# Side-chain edits in a nanobody designed against a DUF2789 protein

The target was a DUF2789 domain-containing protein from Pseudomonadota.

Target sequence: MMIDGERNINMLFEQMGMDSDDASIEAFIQNHQLPQSVELSDAPFWSDSQRKFLKDEYHADAGWIEIIDELNTLLHKDAMDAQKLTK

Starting nanobody sequence: EVQLVESGGGLVKPGGSLRLSCAASGRTFSSRAMAWFRQAPGKEREFVSAISSDGSTEYADSVKGRFTISRDNAKNSLYLQMNSLRAEDTAVYYCAAGPLGLSSPNERLYTYWGQGTLVTVSS

Modelled complex:
Amino acid sequence: MMIDGERNINMLFEQMGMDSDDASIEAFIQNHQLPQSVELSDAPFWSDSQRKFLKDEYHADAGWIEIIDELNTLLHKDAMDAQKLTK
Amino acid sequence: EVQLVESGGGLVKPGGSLRLSCAASGRTFSSRAMAWFRQAPGKEREFVSAISSDGSTEYADSVKGRFTISRDNAKNSLYLQMNSLRAEDTAVYYCAAGPLGLSSPNERLYTYWGQGTLVTVSS
Repeated sequence: MMIDGERNINMLFEQMGMDSDDASIEAFIQNHQLPQSVELSDAPFWSDSQRKFLKDEYHADAGWIEIIDELNTLLHKDAMDAQKLTK
Repeated sequence: EVQLVESGGGLVKPGGSLRLSCAASGRTFSSRAMAWFRQAPGKEREFVSAISSDGSTEYADSVKGRFTISRDNAKNSLYLQMNSLRAEDTAVYYCAAGPLGLSSPNERLYTYWGQGTLVTVSS
């Protein structure tokens, strides 16, 4: 049951009012890559309410911290690859 | 956090068999796609096999028919049965986990990785 504390990335997208199926999330990740200098919660494509949710829940809810960190990693894969070439 | 630990690697002769295991920590194993990747000396890491959260499987052409991926959600474990091993299967094999339930050959969709287990196929 969801109330038993298990959370996943699909639930995060649902909470943020976005299409939350696996294909939509994969497409989102591919199309919303962030430069190394831009933290997930500061990304320009969030609405004000989405940004507030990410910031509030990251500080307030251990259940979302790991999922938000995982999304941040996925949105920086291009930056990570570019950094391997220069370091 | 998810920690992944591979085991079962070793030295095996061509034509032999080996079974790799990956023990996962955490409570999200059953909802995640899992995969095996491998990296031979001097080569780029390459996709071997993946299994979705619903059990659907995917294989690289080079291993199809010889390798079988499986998972046991009750034990938080992923397996790779490797049969008819060849010298070109020599590599470090990595277990990987992603946040989506749908499997993919794209390593960029996997966020947690084990440290690897060495498989050497040599006469």

All structures and effects on binding described here were computed predictions, and none was measured in a laboratory.

1. The first mutant changed tyrosine 110 to glutamine in the binder's CDR3 loop, where the tyrosine's backbone had hydrogen-bonded to target Lys77. Predicted affinity was about unchanged, so the starting design remained the baseline, the best design so far and the parent of the next mutant. Gln110 kept the bond, although the binder shifted and exchanged some contacts elsewhere. The side chain probably mattered little because the contact ran through the main chain.

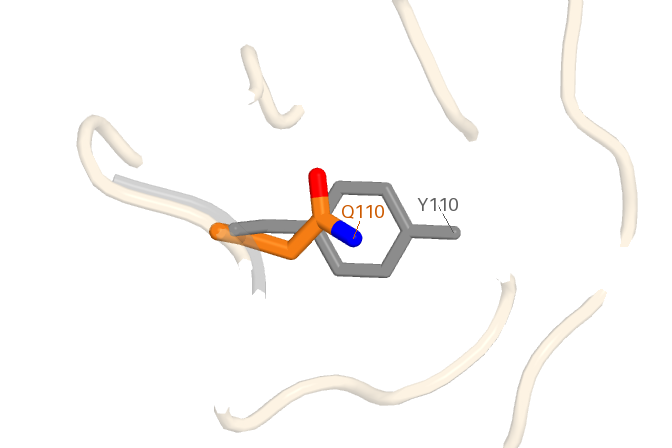
Tyrosine 110 to glutamine, with the old side chain in gray and the new in orange; target residues, blue in other close-ups, are too distant to appear. Here and below, any dashes link polar atoms that lie close in one sampled model; the description keeps to bonds found in a majority of the models.

2. Threonine 111 to valine altered a CDR3 residue that hydrogen-bonded to target Glu70 and lay against Glu70 and Leu74. The valine form was predicted to grip the target more tightly and became the baseline. Val111 gave up the hydrogen bond but added target Thr73 to its packing, while binder Arg32 gained a salt bridge to target Glu66 and binder Tyr112 a hydrogen bond to Glu70. A methyl group in place of the hydroxyl apparently suited this partly nonpolar helical surface.

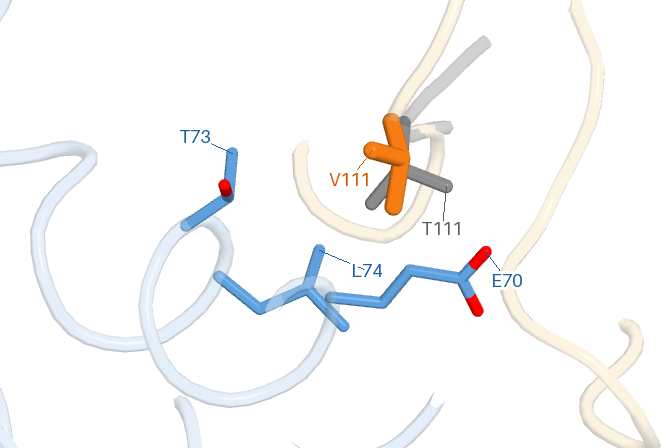
Threonine 111 to valine, with target Glu70, Thr73 and Leu74.

3. Proline 99 to lysine replaced a CDR3 ring that rested against target Ile9, Glu70 and Leu74. For modelled binding, the edit was strongly detrimental. The mutant could not be placed reliably on the target, so its contacts were unknown. A long, charged chain was plausibly a poor match for the hydrophobic Ile9 and Leu74, despite the nearby glutamate.

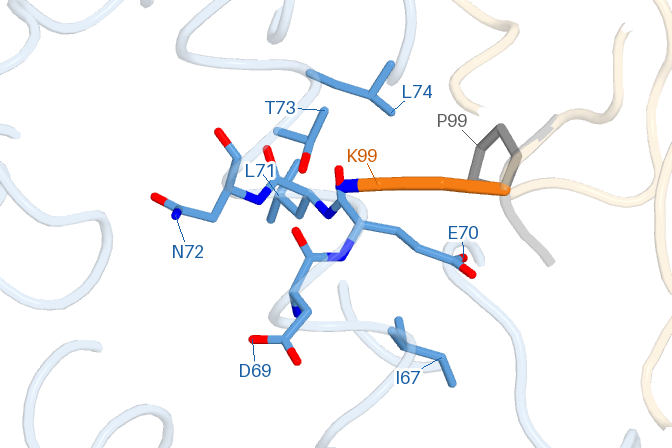
Proline 99 to lysine, overlaid on the baseline pose, with target residues including Glu70, Leu71 and Leu74.

4. Proline 99 to methionine put a flexible, nonpolar chain at the same site beside target Ile9, Glu70 and Leu74. Relative to the baseline, this mutant was expected to bind worse. Met99 kept those partners and also reached target Leu71, so lost packing did not explain the result. Proline's compact shape or its restraint of the loop may have mattered more than added contact.

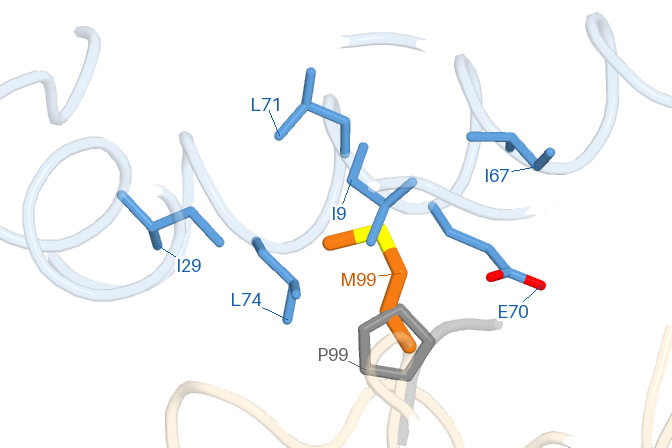
Proline 99 to methionine, with target residues including Ile9, Glu70, Leu71 and Leu74.

5. Leucine 109 to threonine shortened a CDR3 side chain that leaned on target Glu26 and Ile29. Assessed against the target, the mutant showed a loss in predicted affinity. Thr109 only grazed target Leu74, and the binder shifted, its Val2 backbone forming a hydrogen bond to target Glu66. Threonine probably lacked the reach and nonpolar surface to cover Ile29.

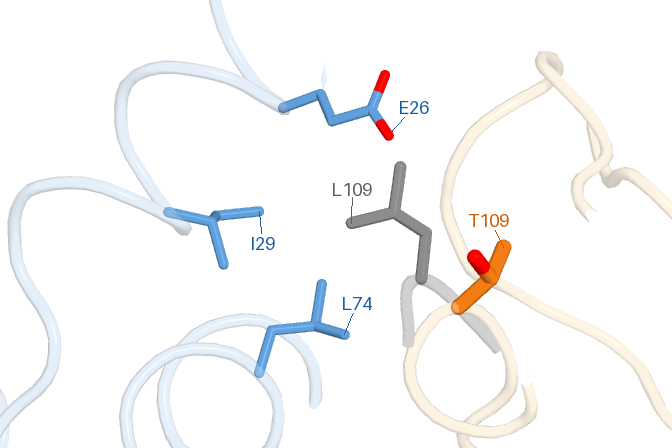
Leucine 109 to threonine, with target Glu26, Ile29 and Leu74.

6. Serine 31 to leucine changed a CDR1 residue that had no consistent contact with the target. The leucine form was modelled as holding the target more tightly, and the edit joined Val111 in the baseline. Leu31 lay against target Gly5, which suggested that the larger side chain spanned a gap to the target's N-terminal segment.

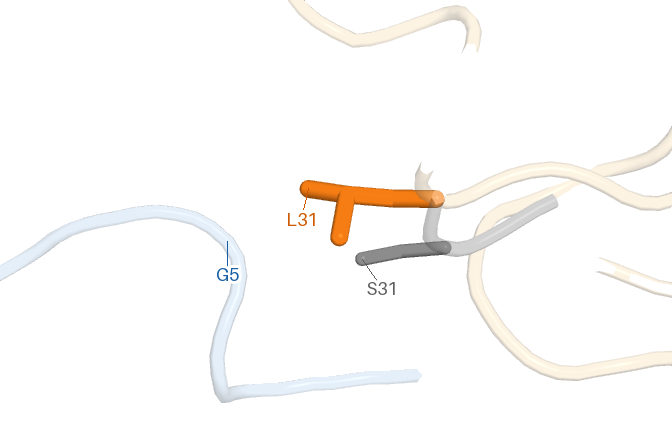
Serine 31 to leucine, with target Gly5.

7. Valine 111 to alanine trimmed the binder side chain that covered target Glu70, Thr73 and Leu74. The effect on predicted binding was severely detrimental. Ala111 retained only the Leu74 contact. Together with the earlier threonine comparison, this implied that the position needed both nonpolar character and enough bulk to lie across the helix.

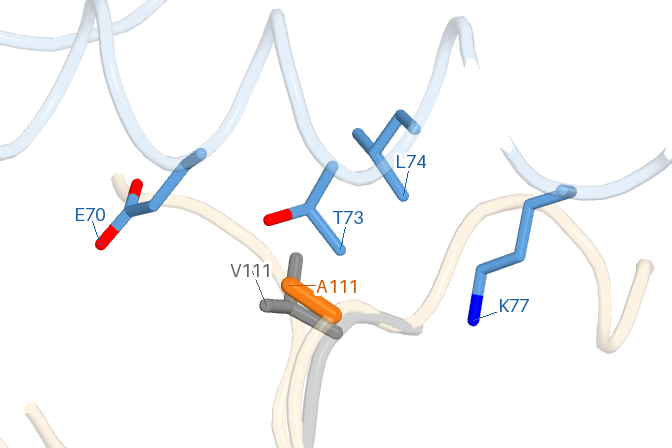
Valine 111 to alanine, with target Glu70, Thr73, Leu74 and Lys77.

8. Arginine 108 to serine replaced a CDR3 residue that ran alongside target Lys77 and formed salt bridges with Asp78 and Asp81. Compared with the baseline, the mutant was predicted to bind far worse. No dependable arrangement of the complex emerged. Serine offered neither the length nor the charge of arginine, and either deficit could have been responsible.

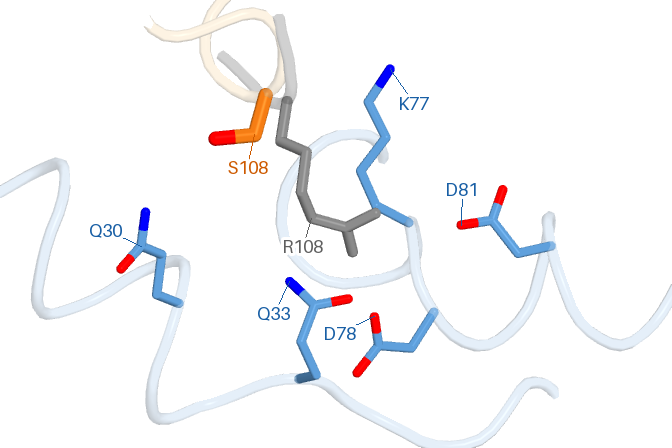
Arginine 108 to serine, overlaid on the baseline pose, with target residues including Lys77, Asp78 and Asp81.

9. Proline 99 to histidine introduced an aromatic ring where the binder's proline, in the current baseline, touched target Glu70 and Leu74. The mutant showed a large loss in computed affinity. Its position on the target was uncertain. As with lysine and methionine, a larger residue that freed the backbone seemed a poor substitute for proline.

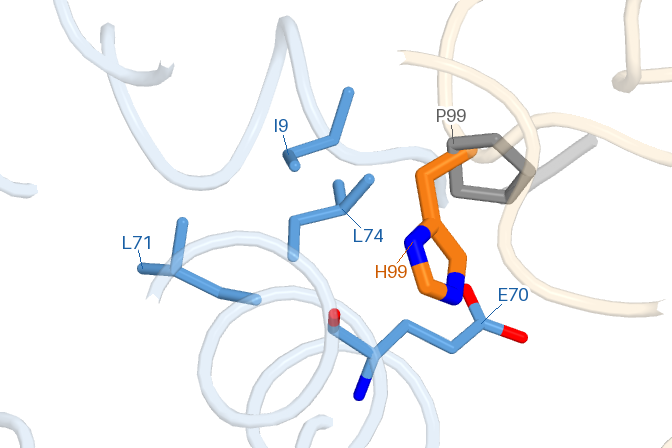
Proline 99 to histidine, with target Ile9, Glu70, Leu71 and Leu74.

10. Arginine 108 to leucine put a hydrophobic residue in place of the binder's link to target Lys77, Asp78 and Asp81. This form was expected to grip the target far less tightly. It yielded no trustworthy bound structure. Nonpolar bulk apparently could not stand in for a positive charge facing the aspartates.

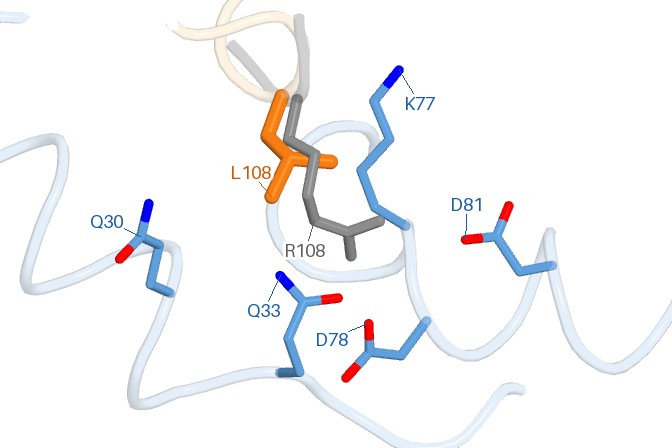
Arginine 108 to leucine, overlaid on the baseline pose near target Lys77, Asp78 and Asp81.

11. Threonine 28 to tyrosine enlarged a CDR1 residue that only brushed target Glu66. As far as predicted binding went, the edit was neutral, and it was not retained. Tyr28 hydrogen-bonded to target Asp4 and the backbone of Gly5, and rested against Gly5 and Glu66. The contacts did not explain the lack of benefit, although exposed hydrogen bonds often add little because they replace bonds to water.

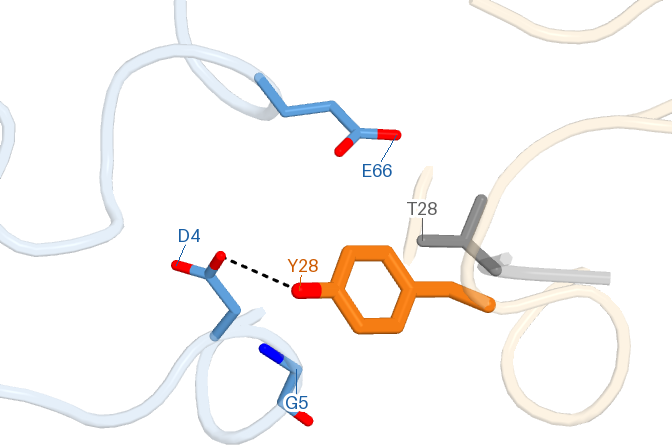
Threonine 28 to tyrosine, with target Asp4, Gly5 and Glu66.

12. Leucine 102 to arginine placed a charge at a CDR3 position that sat against target Asp22 and Ile25. The mutant was predicted to bind about as well as the baseline, which kept its leucine. Arg102 contacted target Asp22 and Ala23, with a backbone hydrogen bond to Asp22 and a salt bridge to Glu26, which binder Leu100 now also touched. These gains may have merely offset the loss of packing against Ile25.

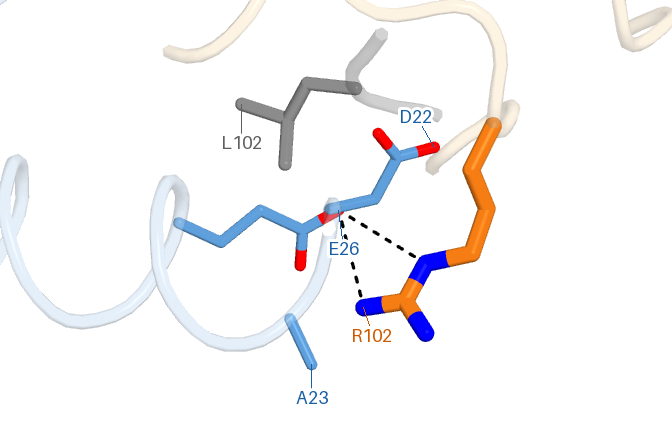
Leucine 102 to arginine, with the earlier binder overlaid on the new pose beside target Asp22, Ala23 and Glu26.

13. Leucine 102 to glycine removed the same binder side chain from target Asp22 and Ile25. The calculation returned a loss in affinity. Gly102 made only a backbone hydrogen bond to Asp22. Unlike arginine, glycine supplied no replacement side-chain contacts, which probably accounted for the difference, and it may also have loosened the loop.

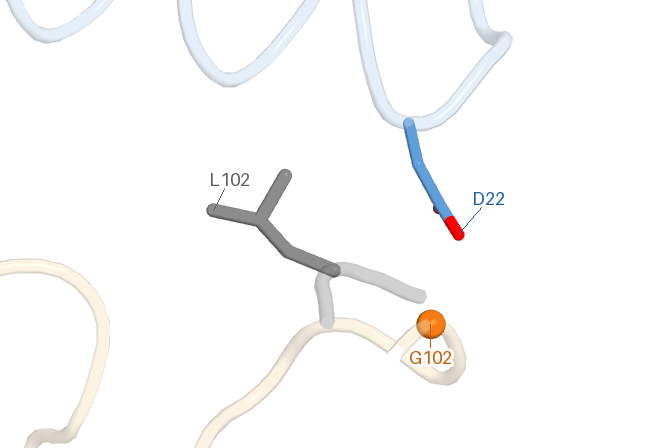
Leucine 102 to glycine, with the earlier binder overlaid on the new pose beside target Asp22.

14. Arginine 108 to glutamine substituted a neutral amide for the binder side chain that engaged target Lys77, Asp78 and Asp81. The glutamine form had a much weaker predicted hold on the target. No binding geometry could be assigned with confidence. Since glutamine is fairly long and can donate hydrogen bonds, the result pointed toward charge as the missing property, though its shorter reach may have contributed.

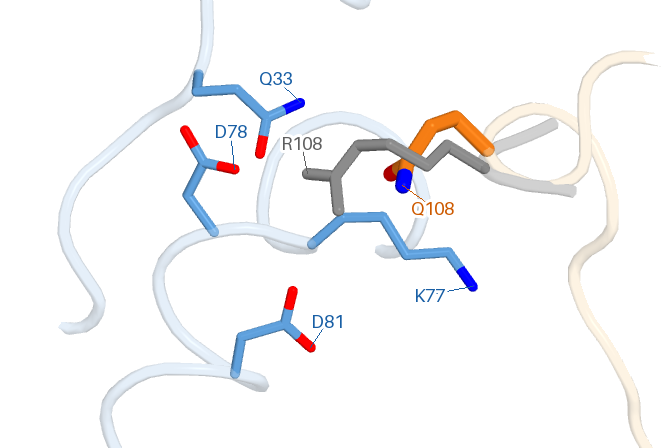
Arginine 108 to glutamine, overlaid on the baseline pose, with target Gln33, Lys77, Asp78 and Asp81.

15. Arginine 108 to glycine deleted the binder side chain that paired with target Asp78 and Asp81 and flanked Lys77. In terms of computed binding, this was highly detrimental. The complex again could not be modelled reliably. Small, hydrophobic and polar replacements had all fared alike, consistent with the salt bridges anchoring this part of the loop.

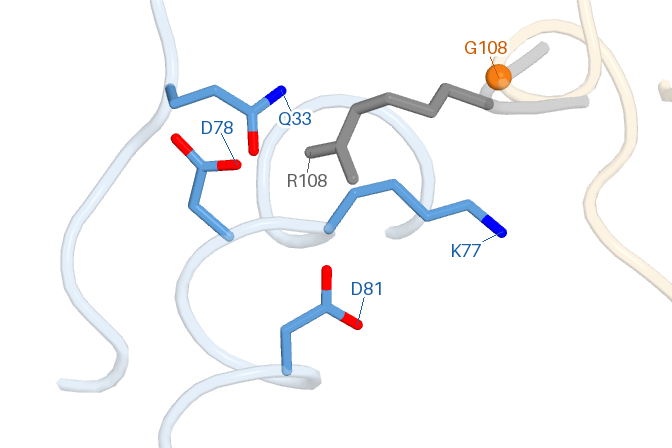
Arginine 108 to glycine, overlaid on the baseline pose, with target Gln33, Lys77, Asp78 and Asp81.

16. Glycine 101 to serine added a small side chain where CDR3 skimmed target Asn8, Ile9, Asn10 and Asp22. Against the baseline, the mutant was expected to bind less well. Ser101 did form a hydrogen bond to Asp22, so the cost may have come from crowding or from disturbing a backbone conformation that favored glycine.

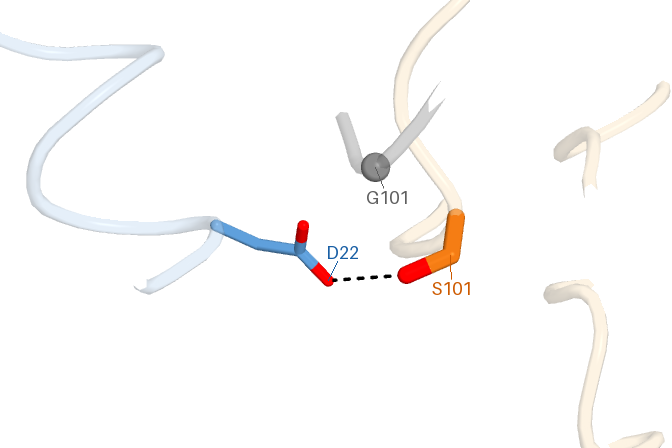
Glycine 101 to serine, with the earlier binder overlaid on the new pose beside target Asp22.

17. Leucine 100 to proline altered a CDR3 residue that touched target Asn8 and hydrogen-bonded through its backbone to Glu70 and to the main chain of Ile9. The mutant showed a gain in predicted affinity and became the baseline. Pro100 kept the Asn8 and Ile9 contacts but lost the bond to Glu70, as might be expected of a residue with no amide hydrogen. Binder Ser104 gained a hydrogen bond to target Glu26, while binder Pro99 no longer lay against Glu70. The adjacent prolines may have stiffened the loop in a shape that fitted the target.

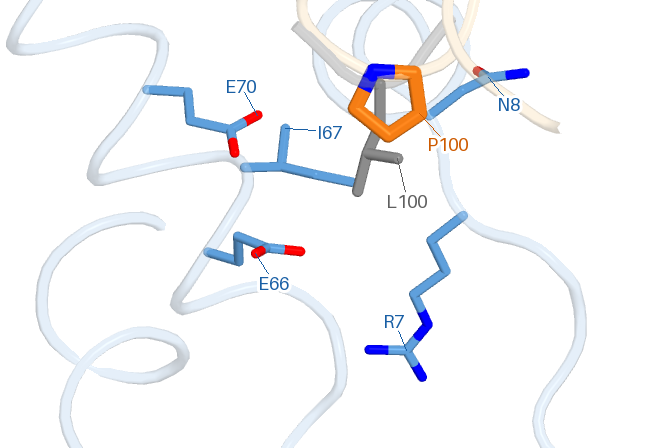
Leucine 100 to proline, with target Arg7, Asn8, Glu66, Ile67 and Glu70.

18. Glycine 101 to tryptophan introduced the largest side chain where the binder lightly touched target Asn8, Asn10 and Asp22. The tryptophan form was predicted to grip far less tightly. Trp101 made contact only with Asn8. Read alongside the serine mutant, this suggested that the loop's close approach to the target depended on having no side chain here.

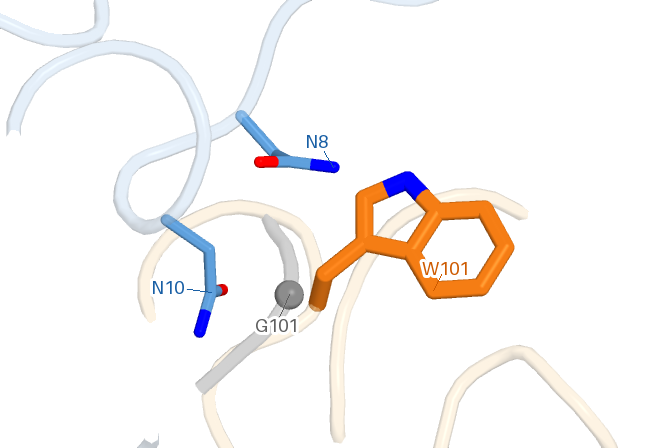
Glycine 101 to tryptophan, with target Asn8 and Asn10.

19. Tyrosine 112 to glutamine replaced a CDR3 residue that both lay against target Glu70 and hydrogen-bonded to it. The edit was detrimental to modelled binding. Gln112 found no lasting partner, and binder Val111 lost contact with target Thr73, although binder Pro100 reached target Ile67. The aromatic ring probably held its hydroxyl near Glu70 and supported the neighboring packing.

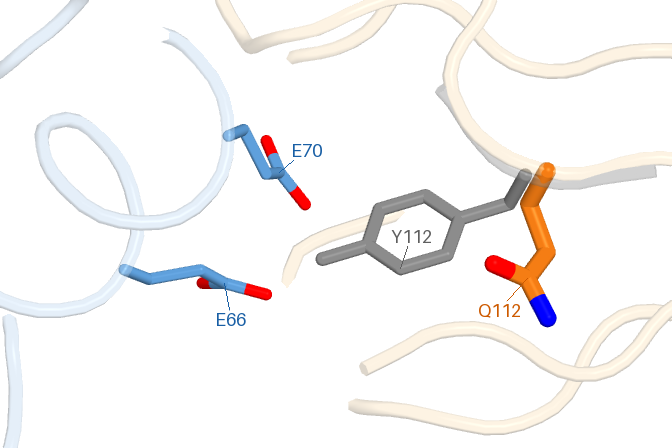
Tyrosine 112 to glutamine, with target Glu66 and Glu70.

The best design of the series was mutant 17, which combined serine 31 to leucine, leucine 100 to proline and threonine 111 to valine. It was predicted to bind far better than the starting nanobody, and its interface was modelled with confidence.

Final sequence: EVQLVESGGGLVKPGGSLRLSCAASGRTFSLRAMAWFRQAPGKEREFVSAISSDGSTEYADSVKGRFTISRDNAKNSLYLQMNSLRAEDTAVYYCAAGPPGLSSPNERLYVYWGQGTLVTVSS

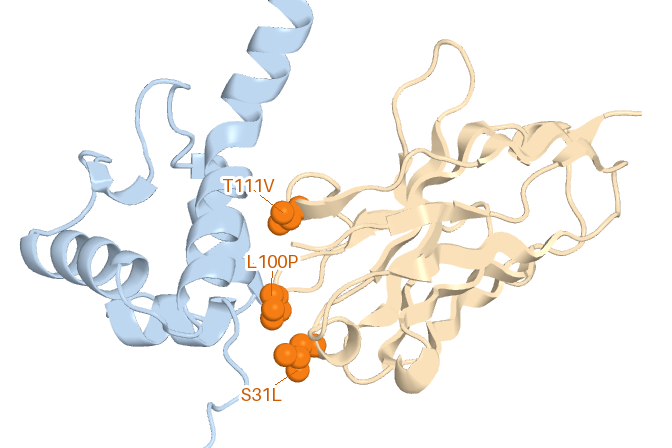
The final complex, with the target in pale blue, the binder in pale orange and the side chains that differ from the start as orange spheres.

Overall, the predictions favored an interface carried mainly by CDR3, with positive charges facing the target's acidic helical surface. Binder Arg108 paired with target Asp78 and Asp81, and binder Arg32, a CDR1 residue that was never edited, with target Glu66 and Glu70. Nonpolar side chains of sufficient size were preferred elsewhere: Val111 against target Thr73 and Leu74, Leu109 against target Glu26 and Ile29, and Leu31 against the target's N-terminal segment, at Glu6 in the final model. Binder position 112 favored tyrosine beside target Glu70, and position 102 a substantial side chain, whether leucine or arginine. The binder's Pro99, Pro100 and Gly101 formed the preferred compact stretch beside target Asn8 and Ile9.

The predictions argued against neutralizing binder position 108, enlarging 99 or 101, or shrinking 102, 109, 111 or 112. Positions 28 and 110 each tolerated the edit tried without gaining from it, and new hydrogen bonds were no assurance of better predicted binding.